The binder covered a patch on a Burkholderiales nucleotidyltransferase made of a short helix, the loop leading into it, and a neighbouring strand that ran into a helical turn. This surface offered exposed hydrophobic side chains, bordered by charged residues and backbone groups free to form hydrogen bonds.

Target sequence: MRPSEALFRYRSQIREIALRHRVSSVRVFGSALHGDDTADSDLDLLEEPTAQTTLMDIGAIRFELKQLLGMEVDVLTPNSLPAAFWDQVARGDGRMSRAHPLRV

The starting design was an 88-residue minibinder: QLLLKRYKEKLTLTVKGREVTVPQAAFFLSPGREIQAAALKELARIAEALGAFDELVEAIARTYGYTDPEVIDTQIEVFRREVRRVMQ

Computed backbone of the complex, before any changes:
Amino acid sequence: MRPSEALFRYRSQIREIALRHRVSSVRVFGSALHGDDTADSDLDLLEEPTAQTTLMDIGAIRFELKQLLGMEVDVLTPNSLPAAFWDQVARGDGRMSRAHPLRV
Amino acid sequence: QLLLKRYKEKLTLTVKGREVTVPQAAFFLSPGREIQAAALKELARIAEALGAFDELVEAIARTYGYTDPEVIDTQIEVFRREVRRVMQ
């Protein structure tokens, strides 16, 4: 199963698992967003942290999603992404950018 | 305010019978990007001095209530990724 198919089929469950672990929102980005993913691709998720969020919350989300989906899930936060990524997102025209993470 | 206090907070743990103090800013996501990176570098130096990176991460995770071995393995992978990111 491709990550884009998993996202389509399990969107609400992915959101529920992420929000259970003290993050305020979850977004998708990368190849699953654009549909150029393969069965070997990771599902790339971006978690918005709260004041209480830790790396352990990120690990718990990653583990639970791997159990649900049977695939590798890359769970990231804004601080973990390079400046070049954010430059690419900012260079895009509003939310229509191909790089812009979208809410799950 | 709370974010500034969080930047300076330490967590004291026992790892392999030794008392260790680590910066909480390394694993809380509320500090700014550069402050977290510096704290992760300090965490990495402590882990290297102990020779016990996995055990240090396990002790941190257990302090926060994560006790399932498979969850702990995932926590270790996350911490290694973050340390690699900041150490380059």

All structures and binding outcomes here were computed, and none was measured. Each trial was compared with the parent, the best design up to that point.

## Trial 1: V71M

If V71M were made, binding would probably be severely compromised, according to the prediction. V71, in the binder's fourth helix, had rested against target F63. The methionine met target P49 instead, and the binder sat in a different pose. The longer side chain may not have fitted where the compact valine had. The starting design remained the parent.

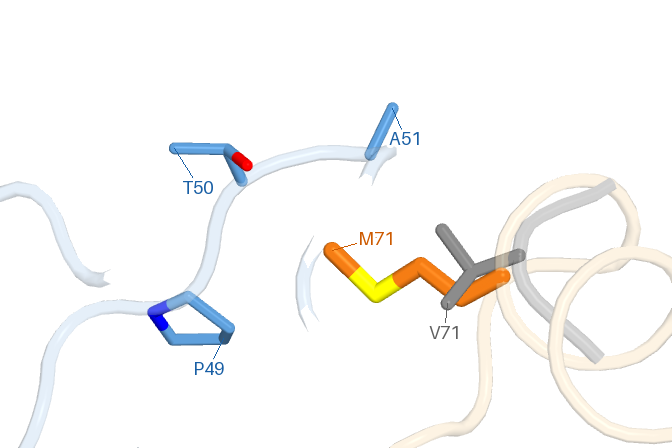
V71M near target P49, T50 and A51, with the old binder laid onto the new pose, the old side chain gray, the new one orange and the target blue. Throughout, dashed lines are the polar contacts of just the one model drawn; the text counts only contacts that most of the models share.

## Trial 2: L29S

Of the parent and the L29S variant, the better predicted binder was the variant. In a binder loop, L29 had touched target P49, T53, T54, L55, I58 and T77. Serine kept P49 and T53, including the backbone hydrogen bond to T53, and added a backbone hydrogen bond to target N79. Binder R81 also reached target L76, and binder E82 bonded to target S80. Losing the leucine's bulk may have let the binder settle toward N79. L29S was carried forward.

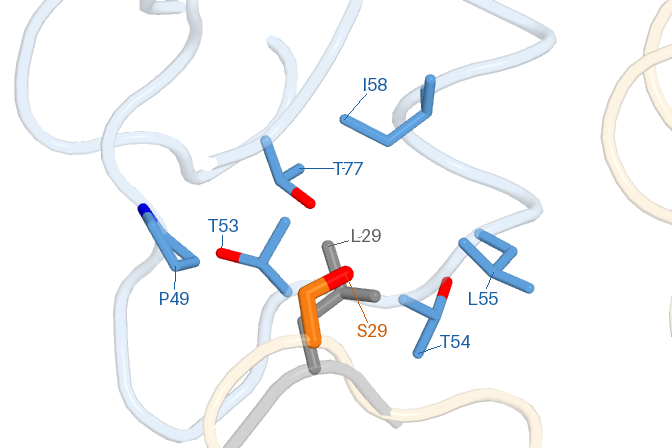
L29S among target P49, T53, T54, L55, I58 and T77.

## Trial 3: R33L and F79Y

For R33L with F79Y, the model expected binding to fall steeply, and no reliable complex emerged. R33, in the binder's second helix, had hydrogen-bonded to the backbone of target N79 and L81, which a leucine side chain cannot do. Binder F79, in the fourth helix, had lain against target L55 and M56, where a hydroxyl might be costly to bury. Either change could have been responsible, and neither was kept.

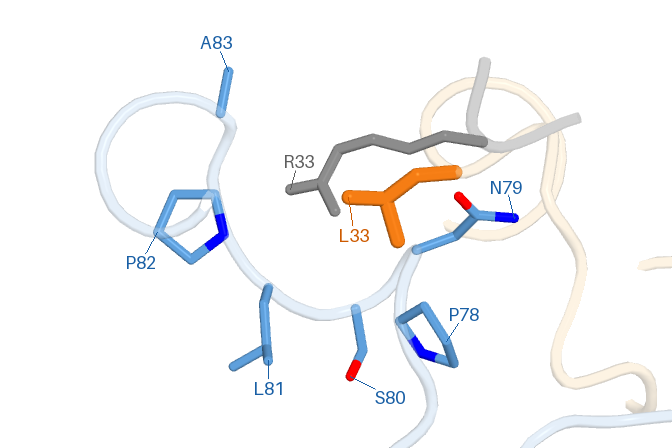
R33L beside target residues P78 through A83.

## Trial 4: R6Y and S29G

For this binder, R6Y with S29G greatly hindered predicted binding. R6, in the first helix, had bonded to the backbone of target A51, whereas tyrosine only grazed target R62. Glycine lost the serine's contacts with target P49, T53 and N79 and merely brushed M56 and A60. It may have loosened the loop, but the pair was not separated. The parent stayed.

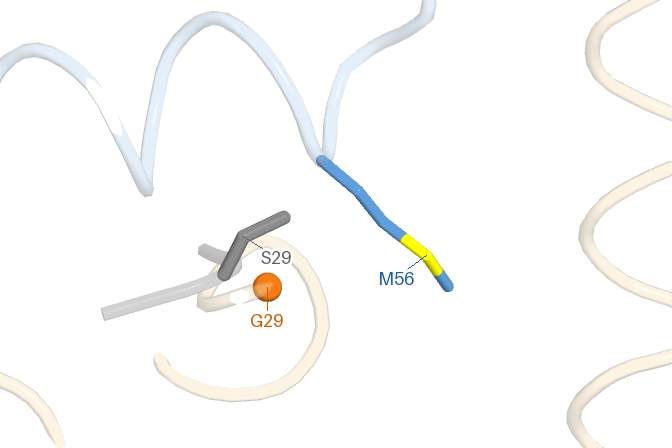
S29G near target M56, with the old binder laid onto the new pose.

## Trial 5: S30T and V71R

S30T with V71R was worth a look, because the pair badly impaired predicted binding. In the binder loop, threonine traded the serine's hydrogen bond to the target A51 backbone for contact with T50 and A51. Arginine at 71 kept target F63 but lost A60. Hydrogen bonds from binder Q36 to target N79 and binder Y66 to target D57 also disappeared. A long residue at 71 was again suspect, although S30T could have contributed. Both were dropped.

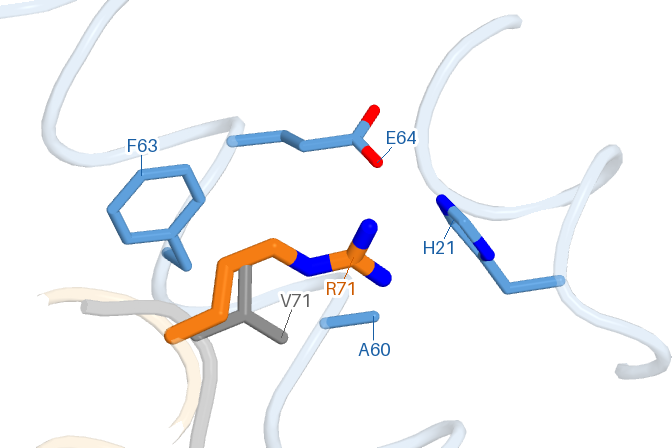
V71R among target H21, A60, F63 and E64.

## Trial 6: S29A and R85K

Predicted binding after S29A and R85K was much weaker. Alanine kept the backbone bond to target T53 and touched T54, but lost P49 and N79. R85, late in the binder's fourth helix, had bonded to the target N79 backbone and touched S80, while lysine found no lasting partner. Losing both links to N79 may have mattered, and a small residue at 29 was evidently no guarantee. The parent was unchanged.

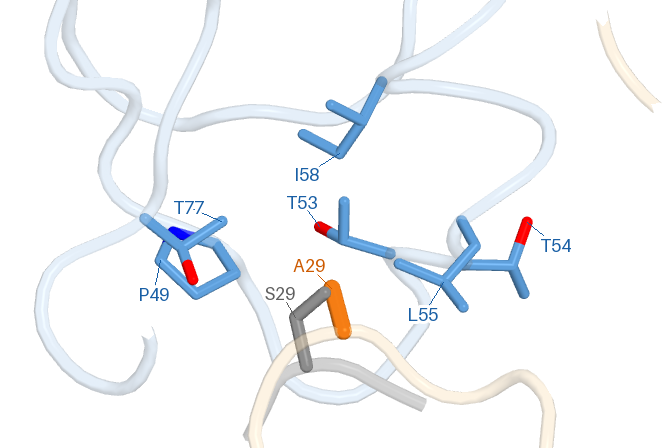
S29A among target P49, T53, T54, L55, I58 and T77.

## Trial 7: F79N and E82Q

If F79N and E82Q were made together, binding would probably be heavily compromised, as the model could not place the variant with confidence. Binder F79 had covered target L55 and M56, and nearby E82 had touched target L55 and bonded to S80. A small polar asparagine seemed a poor cover for that hydrophobic patch, though E82Q could not be cleared. The pair was discarded.

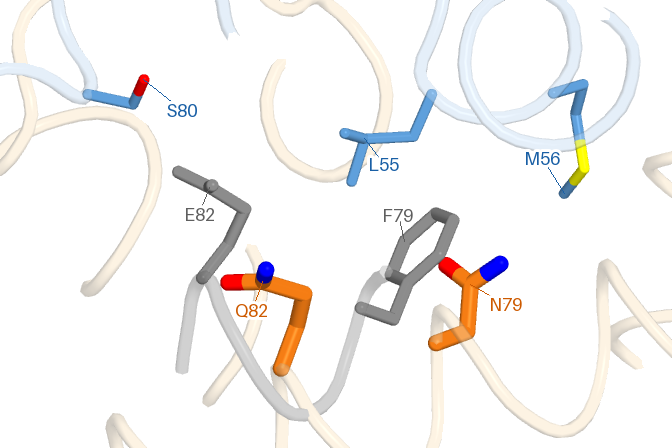
F79N and E82Q beside target L55, M56 and S80.

## Trial 8: F27E

Of the parent and the F27E variant, the better predicted binder was the parent, by far. In the binder loop, F27 had made a backbone hydrogen bond with target L55 and leaned on M56. Glutamate held no stable contact, the pose shifted, and binder F28 lost target Q52 and T54. The ring probably anchored the loop on a surface too nonpolar for a carboxylate.

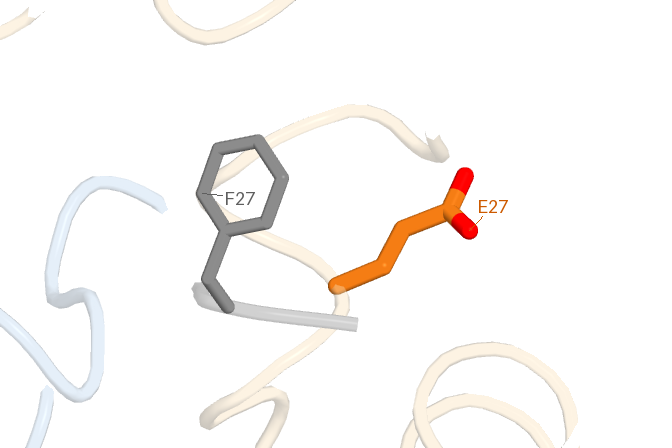
F27E, with the old binder laid onto the new pose and no target residue close enough to draw.

## Trial 9: Y66F

For Y66F, the model expected binding to fall sharply. Y66, in the loop before the binder's fourth helix, had touched target M56 and A60 and hydrogen-bonded to D57. Phenylalanine lay against target T53, L55 and I58 in a different pose. Without its hydroxyl, the ring may have favored another hydrophobic site. Tyrosine was retained.

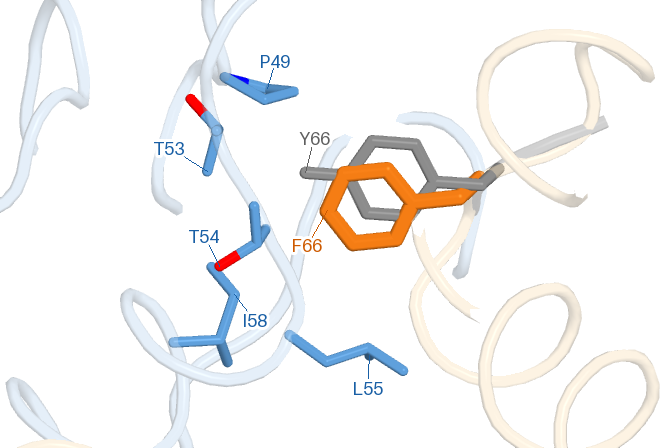
Y66F near target P49, T53, T54, L55 and I58, with the old binder laid onto the new pose.

## Trial 10: F79K

For this binder, F79K strongly hindered predicted binding, leaving no trustworthy pose. This time binder position 79 changed alone. A charged lysine replaced the ring against target L55 and M56, supporting the inference that this spot needed a nonpolar side chain. The parent stood.

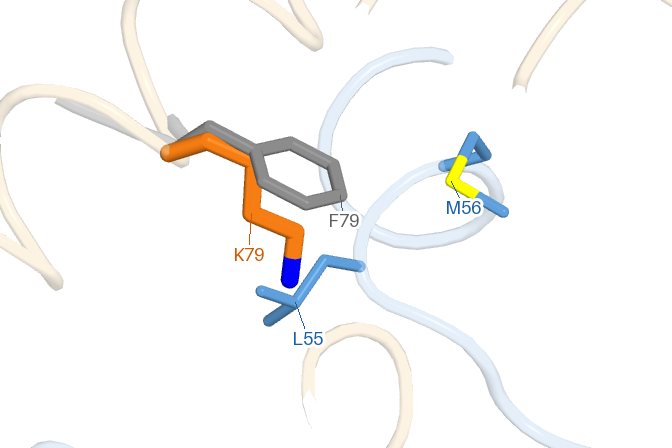
F79K beside target L55 and M56, with the variant laid onto the parent's pose.

## Trial 11: F28W and Y66F

F28W with Y66F deserved a look, because the pair greatly impaired predicted binding. Binder F28 had touched target Q52 and T54, but in an altered pose tryptophan met G59 and R62. Binder F66 again moved to target T53, L55 and I58. Y66F alone had done similar harm, so little could be concluded about tryptophan beyond its failure to compensate. Neither was kept.

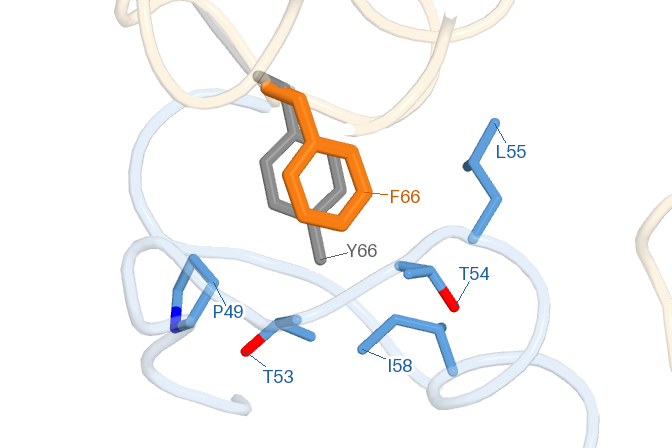
Y66F near target P49, T53, T54, L55 and I58, with the old binder laid onto the new pose.

## Trial 12: R6Q and E70Q

Predicted binding after R6Q and E70Q was far weaker, with no dependable binding mode. In the parent, binder R6 had bonded to the target A51 backbone, and binder E70, in the fourth helix, had touched target F63. Both mutations removed a charge, but these modest contacts did not explain so large a loss. The parent remained.

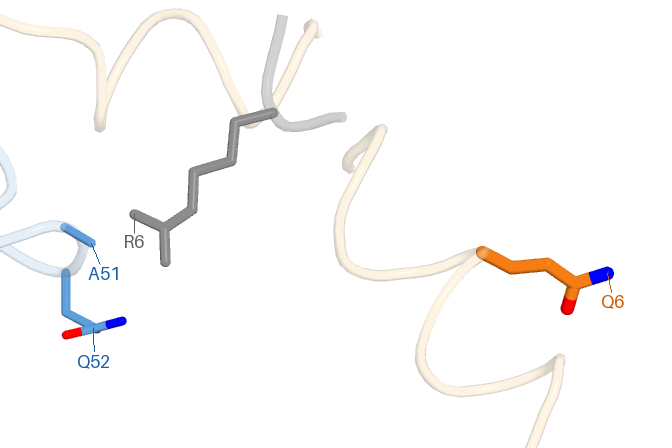
R6Q beside target A51 and Q52, with the variant laid onto the parent's pose.

## Trial 13: R6P

If R6P were made, binding would probably be almost untouched in the model. Proline gave up the bond to target A51 and only skimmed Q52, while binder F27 regained contact with target L55. The arginine's bond therefore seemed dispensable, and its loss alone was unlikely to explain trials 4 and 12. R6P was not adopted.

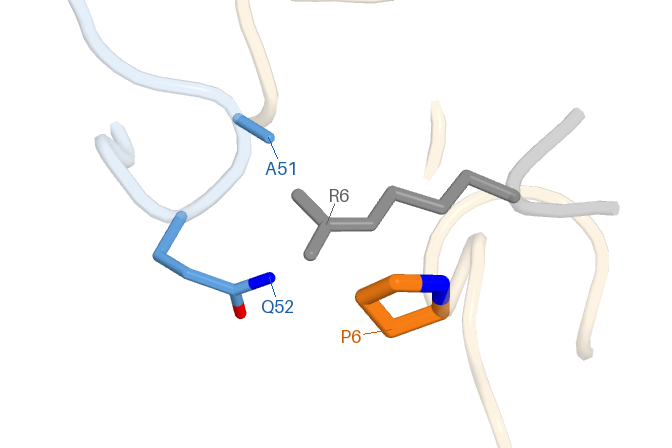
R6P beside target A51 and Q52.

## Trial 14: Q75R

Of the parent and the Q75R variant, the parent was predicted to bind much better. Q75, in the binder's fourth helix, had bonded to the target M56 backbone and touched M56 and G59. Arginine kept these, adding a bond to the G59 backbone and contact with A60. However, binder F27 lost target M56, and binder Y66 lost target D57 and A60. The larger residue apparently gained its contacts by crowding its neighbours.

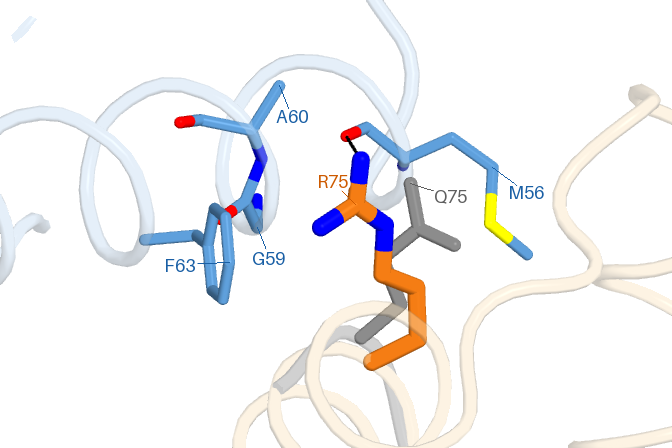
Q75R among target M56, G59, A60 and F63.

## Trial 15: S29P and T74S

For S29P with T74S, the model expected binding to rise. Proline, lacking a backbone NH, lost the bond to target T53, but kept P49 and the N79 bond and touched T77. In the fourth helix, T74 had rested against target G59, R62 and F63, and serine now hydrogen-bonded to R62 and the G59 backbone. Binder R33 gained a backbone bond to target N79, while salt bridges from binder E77 to target R62 and binder R81 to target D74 were lost. A stiffer loop, the new bonds, or both may have helped. The pair was carried forward.

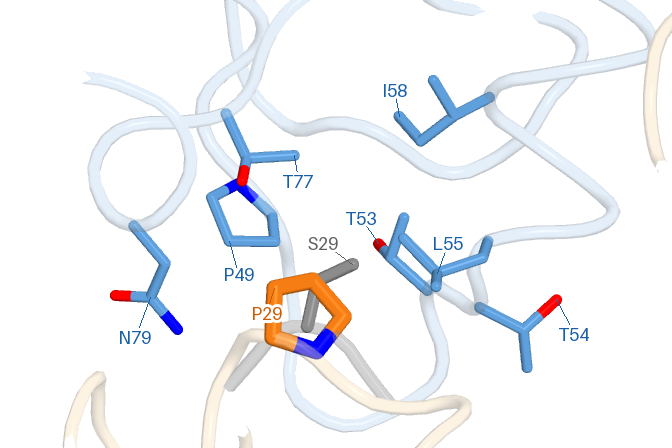
S29P among target P49, T53, T54, L55, I58, T77 and N79.

## Trial 16: Y66N and R85A

For this binder, Y66N with R85A was roughly neutral for predicted binding. Asparagine lost the bond to target D57 and scarcely reached M56. Alanine gave up target N79 and S80, while binder S30 gained a bond to the target A51 backbone. Neither original side chain seemed essential in this parent, so the harm from Y66F may have reflected a misplaced ring more than a missing bond. The pair was not adopted.

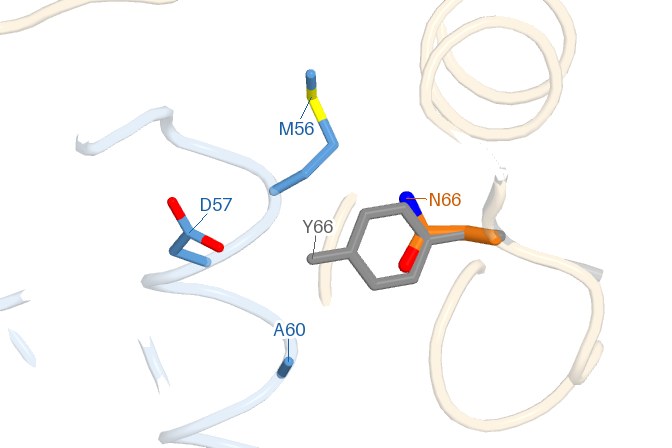
Y66N beside target M56, D57 and A60.

## What the target wanted

The best design came from trial 15. It carried L29P and T74S relative to the start and was predicted to bind far better, with a confidently modelled interface.

Final sequence: QLLLKRYKEKLTLTVKGREVTVPQAAFFPSPGREIQAAALKELARIAEALGAFDELVEAIARTYGYTDPEVIDSQIEVFRREVRRVMQ

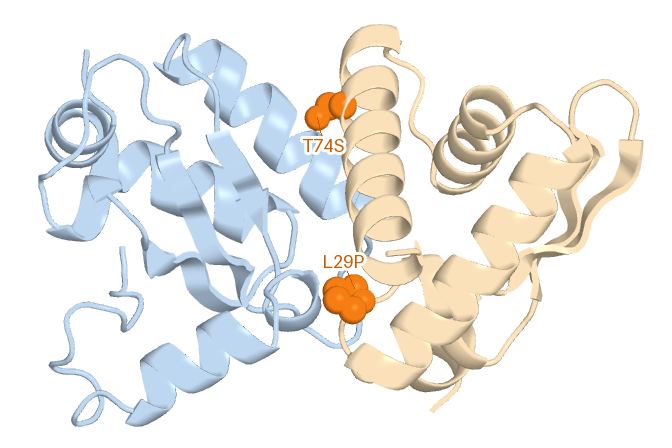
The final complex, with the target pale blue, the binder pale orange and side chains differing from the start as orange spheres.

The predictions favored a hydrophobic core over target L55 and M56, built from binder F27 and F79 and supported by I60, Y64 and V78. Along the target helix, they favored compact valine at binder 71 against target A60 and F63, and glutamine at 75 against the target M56 backbone. Serine at binder 74 suited target G59 and R62, though it was tested only alongside proline at 29.

Around target N79, the favored design offered hydrogen bonds from the backbone of binder P29 and G32 and from R33 and Q36. Serine or proline appeared at 29 in the improved designs, while glycine and alanine appeared only in paired mutations that fared poorly. Binder R6 and R85 seemed less critical. The predictions argued against charge at binder 27 or 79, longer side chains at 71 or 75, and phenylalanine at 66.